# Substitutions in a nanobody against Ferp_1433

A loop glutamate, the second of two in a row, stood out on the target, the UPF0235 protein Ferp_1433 from Ferroglobus. It carried a negative charge, yet the starting nanobody (VHH) met it with hydrophobic side chains. All structures and binding outcomes described here were computed, and none was measured.

Target sequence: MGDWLEEVEEGVIITVHVTPSSKKNEIAGYDPWKKALSVKVKAPPVEGKANRELEKFLKEYFGKNVKLVSGEKSRVKKVLIVGCSREEVEKHVG

Starting nanobody: EVQLQASGGGFVQPGGSLRLSCAASGATDDVIIYGWFRQAPGKEREFVSAIVKSYDDSHYYADSVKGRFTISRDNSKNTVYLQMNSLRAEDTATYYCAWLALRPSGSTYSYWGQGTQVTVSS

Predicted complex (target, then binder):
């Protein structure tokens, strides 16, 4: 159930699967096969553009600083949401 | 097991400065976040500052310390610093460093160290 979230001292690390080059930024739901939150981003998967767009979108979505911590070259990524609780993240993704 | 050592705390007047250091006893190639935290008596531990190590280093600060504290890292010495300027009584706490590591399995764990006391009082 919470296998895509991990509470750490700095906040919450979430596991996301990113689909680049989408028409809009959106949370597309939990993927139980990948154990990751599916996230679509507008940016192409070139020169770090999708990674920057992912961080920007999630910062807007959660209202907290967000930073990629692993998976720079992978569609499956881990992202830190700074200063956030598990409950706060789960409430947004409900 | 790698252990962290925090140092540089002390007694200081309001408006003063201190520089904390956090050094690791061994290799820490698996660390993804270098963090500073603090705990005052009777309060829960709170986030102070972090460096997130990814394709670039990003620096984060709690709102209460933004503009006064600066985190930095010296990779050659495996050491992280916290420069604390314009100190206030509310900054009095035990300061801890904790570094978050990522295992190849995808799980995380933290290296922790003993805290260093910072006391700000007239």
């Amino acid at each position: 159930m919470g296998d895509w979230l991990e509470e750490v001292e700095e906040g919450v690390i979430i596991t996301v699967h990113v689909t680049p080059s989408s028409k809009k930024n959106e949370i597309a739901g939990y993927d139980p096969w990948k154990k990751a939150l599916s996230v679509k981003v507008k940016a192409p998967p070139v020169e770090g553009k999708a990674n920057r767009e992912l961080e920007k979108f999630l910062k807007e979505y959660f209202g907290k600083n967000v930073k990629l911590v692993s998976g720079e070259k992978s569609r499956v990524k881990k992202v830190l949401i700074v200063g956030c609780s598990r409950e706060e993240v789960e409430k947004h993704v409900g | 097991e790698v252990q962290l050592q925090a140092s540089g705390g002390g007694f200081v007047q309001p408006g003063g400065s201190l520089r904390l250091s956090c050094a690791a006893s061994g290799a820490t190639d698996d660390v993804i976040i270098y963090g500073w935290f603090r705990q005052a008596p009777g309060k829960e531990r709170e986030f102070v500052s972090a460096i997130v190590k990814s394709y670039d280093d990003s620096h984060y600060y709690a709102d209460s310390v933004k503009g006064r504290f600066t985190i930095s890292r010296d990779n050659s010495k495996n050491t992280v610093y916290l420069q604390m300027n314009s100190l206030r009584a509310e900054d009095t706490a035990t300061y801890y460093c904790a570094w978050l590591a990522l295992r190849p399995s995808g799980s995380t764990y933290s290296y922790w160290g003993q805290g260093t006391q910072v006391t700000v009082s007239s």

Numbering runs sequentially along each chain and follows no antibody scheme. The glutamate was the target's E10, in a loop with V8 and E9. The site also took in strand residues, including E6, K67, L68, V69, K78, L80 and V82, and a helix bearing E55.

The nanobody's I33 and F47 lay against E10, its F37 touched both loop glutamates, and its R45 formed a salt bridge with E9. CDR2 ran along the target's K67, while CDR3 reached E6, V8 and K78.

All substitutions were in the nanobody. Each mutant was made from and compared with the parent, the best design up to that point, and only a mutant that surpassed the parent was carried forward.

## 1. Y55F in CDR2

Predicted binding after Y55F was weaker. The nanobody's Y55 had hydrogen-bonded to the target's E55 and rested against L68 and E72. Phenylalanine keeps the ring but lacks the hydroxyl, so it may have given up a polar contact near two acidic residues with nothing in exchange. The mutant could not be placed reliably on the target, leaving that explanation unconfirmed.

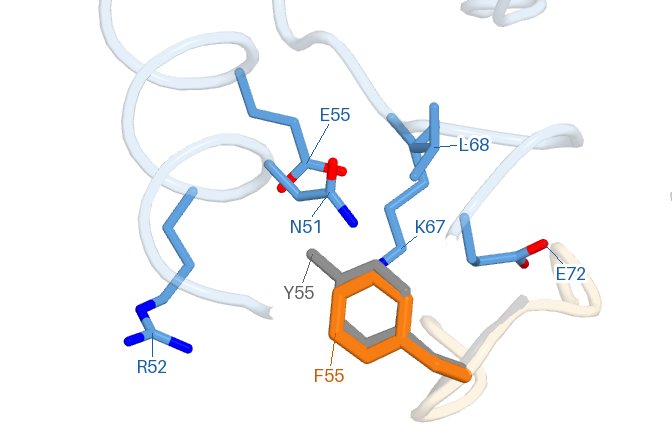
Y55F near the target's E55, L68 and E72, with the old side chain in gray, the new one in orange and target residues in blue. Throughout, dashed lines are the polar contacts of just the one model drawn; a bond that most other predictions lack is treated as absent in the text.

## 2. I33K in CDR1 and T108V in CDR3

Together, I33K and T108V pushed modelled binding downward. I33 had packed against the target's E10 and L80, and T108 had both touched and hydrogen-bonded to E6. Lysine might complement a glutamate but is a poor neighbour for leucine, while valine keeps threonine's shape without its hydroxyl. No dependable pose emerged, and either substitution could have been responsible.

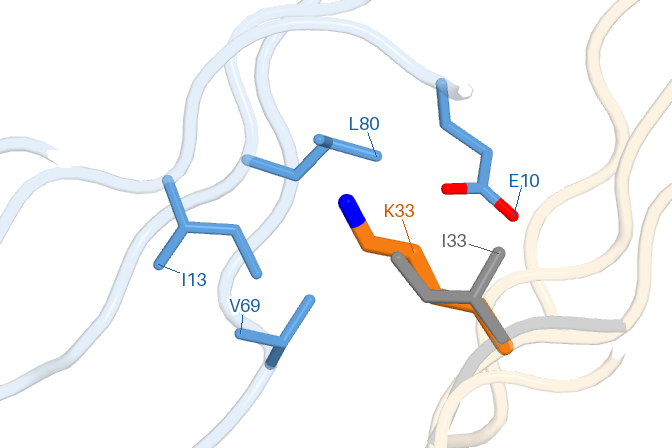
I33K, laid onto the parent's pose, near the target's E10, V69 and L80.

## 3. I32M in CDR1 and T108P in CDR3

The mutant carrying I32M and T108P underperformed the parent in the prediction. I32 had sat against the target's V69, and methionine offered a longer, more flexible hydrophobic chain in its place. Proline removed both the hydroxyl and the backbone NH at position 108, plausibly a poor trade beside the target's E6. The modelled complex was uncertain, and the two effects could not be separated.

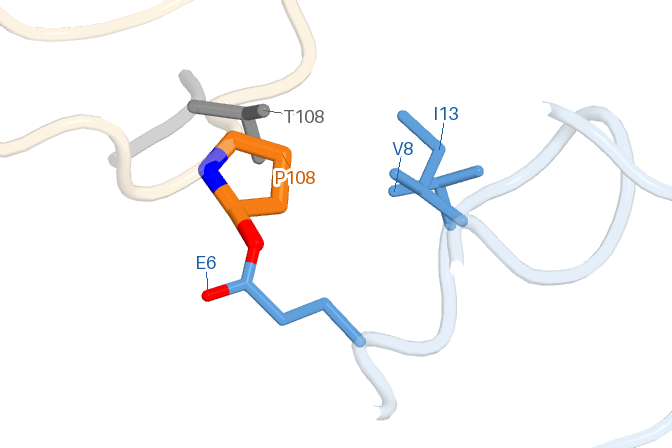
T108P beside the target's E6, V8 and I13.

## 4. I32Y in CDR1

The computed outcome for I32Y, relative to the parent, was a loss. Isoleucine had made a compact hydrophobic contact with the target's V69. Tyrosine is larger, flatter and polar at its tip, and may have fitted that spot less well, although there was no trustworthy pose in which to check.

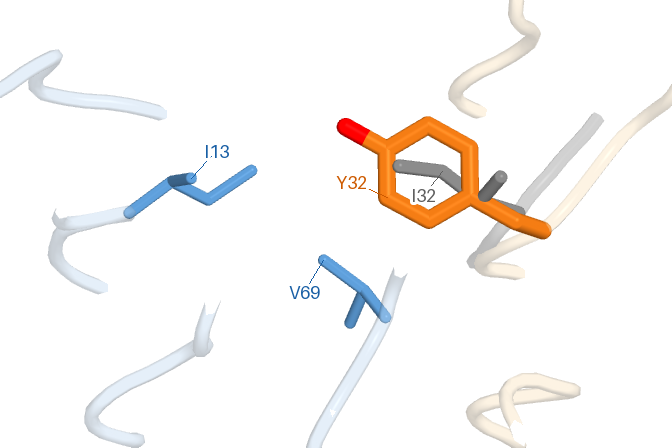
I32Y, superimposed on the parent's pose, near the target's I13 and V69.

## 5. I33V and G35P in CDR1

I33V with G35P was expected to weaken binding. Valine shortened the side chain that had spanned the target's E10 and L80. G35 had only grazed E10, but replacing the most flexible residue with the most constrained could have distorted the backbone. The mutant's placement was unclear, as was each substitution's share of the loss.

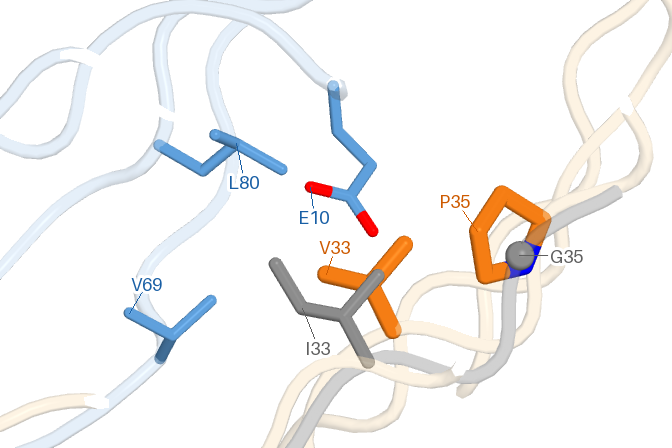
I33V and G35P with the target's E10, V69 and L80.

## 6. I32M in CDR1 and K53W in CDR2

With I32M and K53W applied, predicted binding to the target was reduced. Both positions faced the target's V69, which I32 had packed against and K53 had merely brushed. Adding methionine and a bulky tryptophan may have crowded that area, but no convincing pose was found. I32M had now appeared in two unfavourable pairs without being tested alone, so its own effect remained unknown.

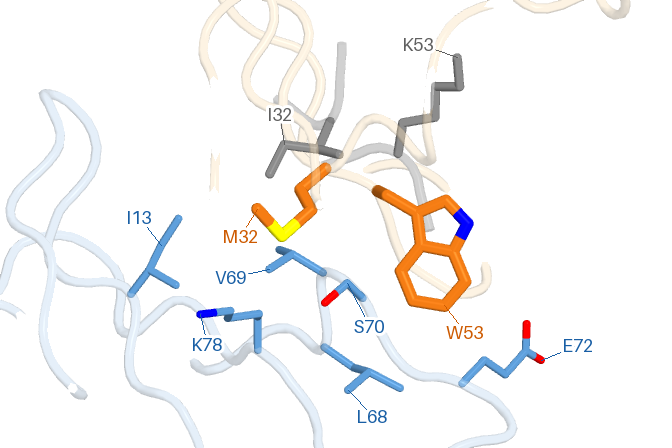
I32M and K53W near the target's L68, V69, S70 and K78.

## 7. I33W in CDR1 and Y55N in CDR2

Modelled binding after I33W and Y55N was weaker. Tryptophan put a large ring where isoleucine had fitted against the target's E10 and L80. Asparagine can form hydrogen bonds, but it lacks the reach and hydrophobic surface with which tyrosine had met the target's E55 and L68. Either change might have hurt, and the complex was too uncertain to tell them apart.

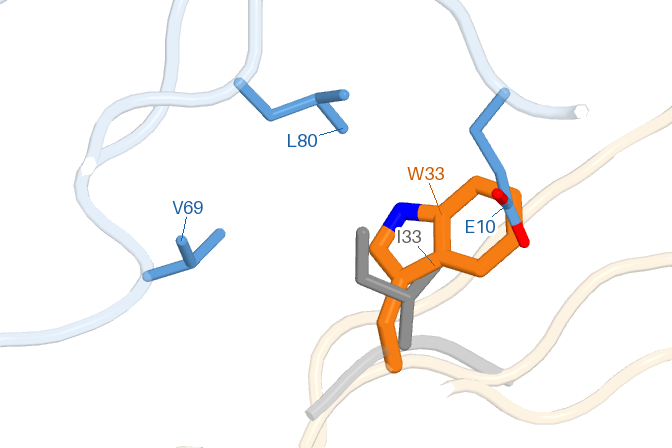
I33W, laid onto the parent's pose, with the target's E10, V69 and L80.

## 8. G35S in CDR1

G35S pushed predicted binding upward. Where glycine had hardly reached the target's E10, serine formed a hydrogen bond with it. A hydroxyl is a natural donor for a carboxylate, and serine probably supplied one without taking up much room. This mutant became the parent.

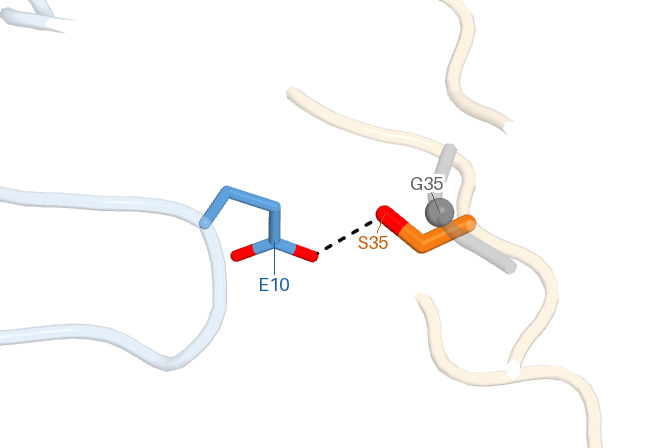
G35S beside the target's E10.

## 9. L100F in CDR3

The L100F mutant fell far short of the new parent in the prediction. L100 had packed against the target's V8, just ahead of the glutamate pair. Phenylalanine is also hydrophobic, so the likelier problem was the size and rigidity of its ring. Without a reliable pose, any clash remained conjecture.

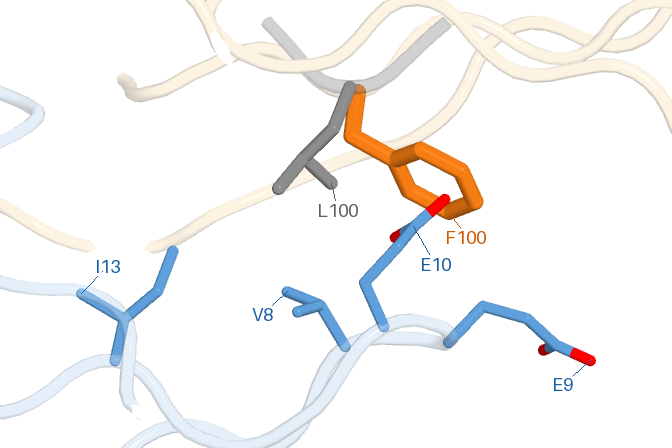
L100F near the target's V8, E9, E10 and I13.

## 10. S110R in CDR3

The computed outcome for S110R was a large gain over the parent. Serine had made no lasting contact with the target, whereas arginine lay along E9 and formed a salt bridge with E10. Its length and positive charge appeared well matched to this acidic loop. The gain came even though the nanobody's V52 lost contact with the target's L80. The mutant, now carrying G35S and S110R, became the parent.

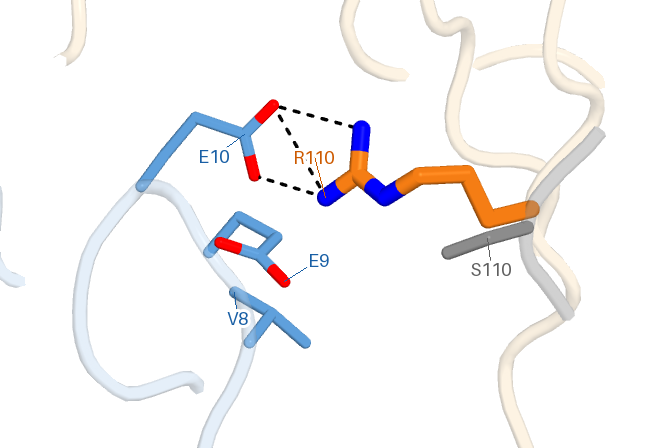
S110R beside the target's V8, E9 and E10.

## 11. S35D in CDR1

S35D was expected to weaken binding. Aspartate still touched the target's E10, but serine's hydrogen bond gave way to two negative charges close together, the probable cause of the loss. The nanobody's I33 also came away from the target's L80, and a new contact between its T108 and the target's V8 did not make up the difference.

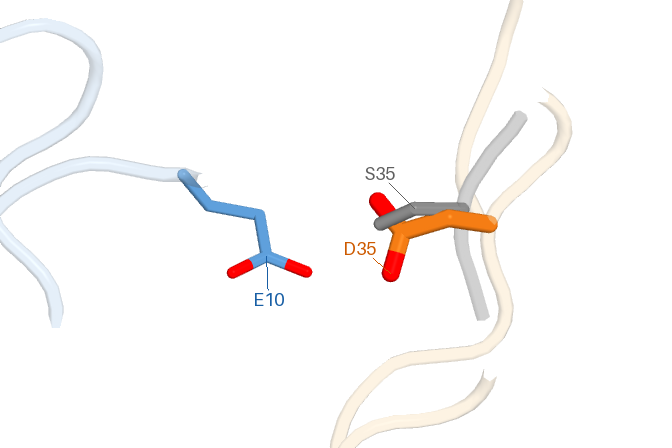
S35D next to the target's E10.

## 12. R110E in CDR3

With R110E applied, modelled binding was greatly reduced. Glutamate kept the packing against the target's E9, and the nanobody's W112 picked up contact with that residue too. The salt bridge to E10, however, was replaced by a close approach of like charges. Packing survived while the prediction fell sharply, which suggested that charge mattered most at this position.

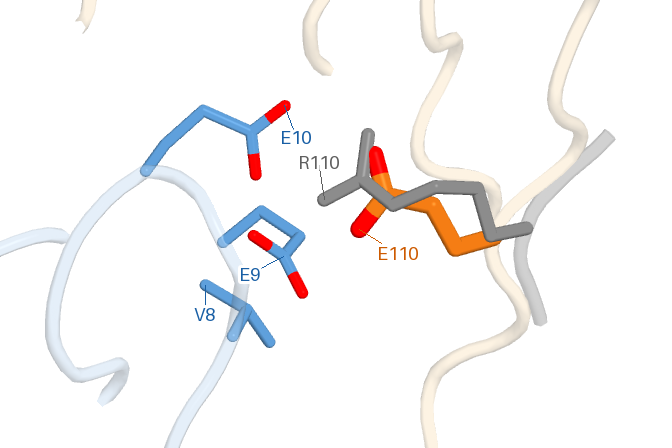
R110E with the target's V8, E9 and E10.

## 13. T108N in CDR3

Predicted binding after T108N was weaker. In this parent, T108 engaged the target's E6 through packing and hydrogen bonding, including a backbone hydrogen bond. Asparagine still hydrogen-bonded to E6 but lost the backbone interaction and the packing. Polarity alone seemed insufficient, and threonine's short, branched shape may have held this part of CDR3 closer to the target.

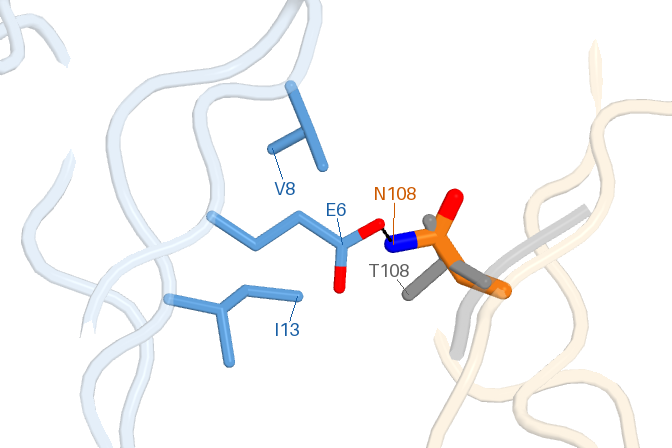
T108N near the target's E6, V8 and I13.

## 14. Y55L and S58L in CDR2

Together, Y55L and S58L pushed computed binding upward. The nanobody's L55 gave up tyrosine's hydrogen bond to the target's E55 and its contact with E72. It stayed against E55 and L68 and newly reached N51 and R52 in the target's helix. L58 lost serine's hydrogen bond to the target's K67 but still packed there, and it also reached V82. Leucine can lie against the carbon stretches of charged side chains as well as against hydrophobic ones.

Neighbouring contacts shifted too. The nanobody's S54 took up hydrogen bonding to the target's E55, and its V52 regained the target's L80. Its D56 exchanged a salt bridge with K67 for a backbone hydrogen bond, and its Y60 left the target's N65.

Broader packing and the replacement bond from S54 may explain why tyrosine's hydroxyl could be spared here, unlike in Y55F. Neither leucine was tested alone, so the credit belonged to the pair. Both were carried forward into the new parent.

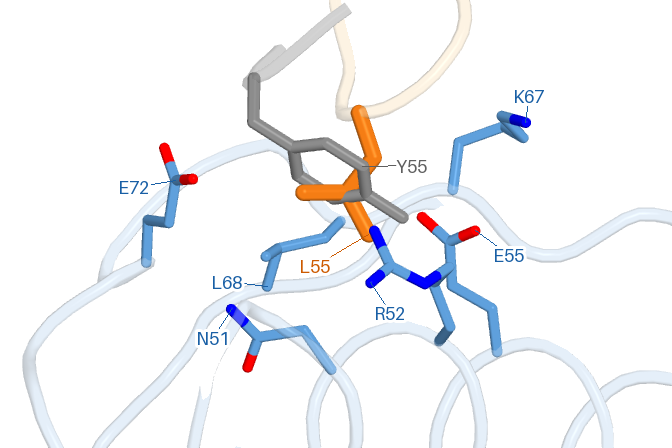
Y55L among the target's N51, R52, E55, L68 and E72.

## 15. I33M in CDR1

The I33M mutant underperformed the parent in the prediction. Methionine touched the target's E10 and L80 just as isoleucine had, though the nanobody's R110 lost its packing against E9. The contacts at position 33 did not explain the loss. A more flexible side chain may have supported the surrounding interface less well.

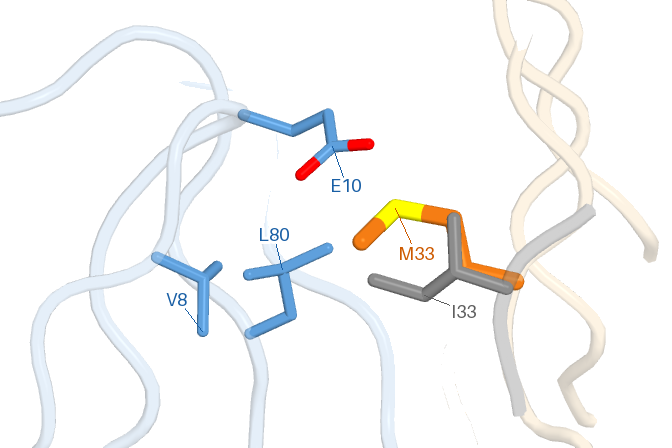
I33M with the target's V8, E10 and L80.

## 16. R110N in CDR3

The modelled outcome for R110N was a large loss against the parent. Arginine had rested on the target's E9 and paired with E10, and the shorter, neutral asparagine could not form that salt bridge. The mutant had no well-defined pose. Taken with serine and glutamate at this position, the result suggested that avoiding repulsion was not enough and that a long, positive side chain actively helped.

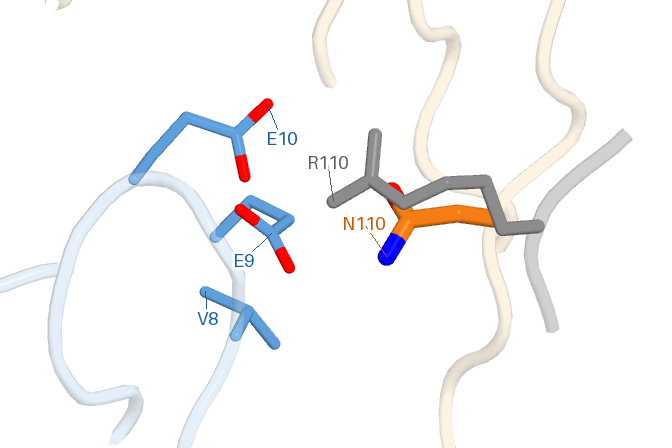
R110N near the target's V8, E9 and E10.

## 17. I33D in CDR1

I33D was expected to weaken binding severely. Isoleucine had provided hydrophobic packing against the target's L80 and E10. Aspartate removed much of that surface and would have brought a negative charge toward the glutamate. Both effects probably contributed, though the complex could not be modelled with confidence.

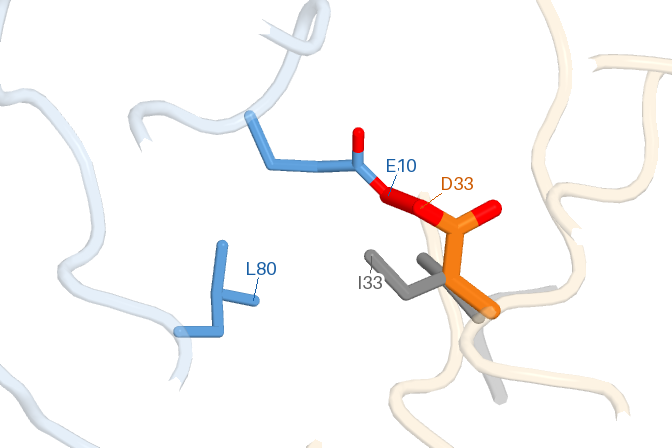
I33D beside the target's E10 and L80.

## What the predictions favor for this target

The best design overall came from mutant 14 and carried G35S, Y55L, S58L and S110R. Its predicted binding was far better than that of the starting nanobody, and its interface was modelled with confidence.

Final nanobody: EVQLQASGGGFVQPGGSLRLSCAASGATDDVIIYSWFRQAPGKEREFVSAIVKSLDDLHYYADSVKGRFTISRDNSKNTVYLQMNSLRAEDTATYYCAWLALRPSGSTYRYWGQGTQVTVSS

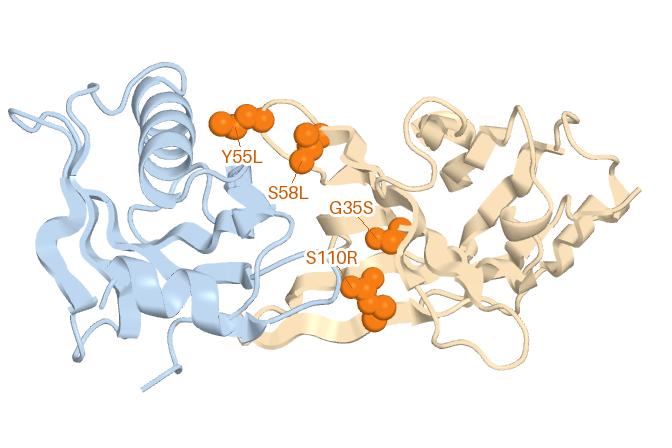
The whole final complex, with the target in pale blue, the nanobody in pale orange and the side chains that differ from the start as orange spheres.

The clearest preferences centred on the target's acidic loop. The predictions favored a long, positive side chain at nanobody position 110 and a small hydrogen-bond donor at 35, both directed at E10. The nanobody's R45, F37 and F47 also engaged the glutamate pair, but were never varied.

Around that loop, the predictions favored branched aliphatic residues in the nanobody: I32 against the target's V69, I33 against E10 and L80, and L100 against V8. Threonine, offering both hydrogen bonding and packing, was the preferred partner at position 108 for the target's E6. In CDR2, leucines at 55 and 58 were favored as a pair, covering the target's helix and its K67, L68 and V82, while the nanobody's S54 hydrogen-bonded to the target's E55.

The changes to avoid, according to the predictions, were acidic residues at nanobody positions 33, 35 and 110, aromatic rings at 32 and 100, and above all the loss of the positive charge that position 110 presented to the target's E10.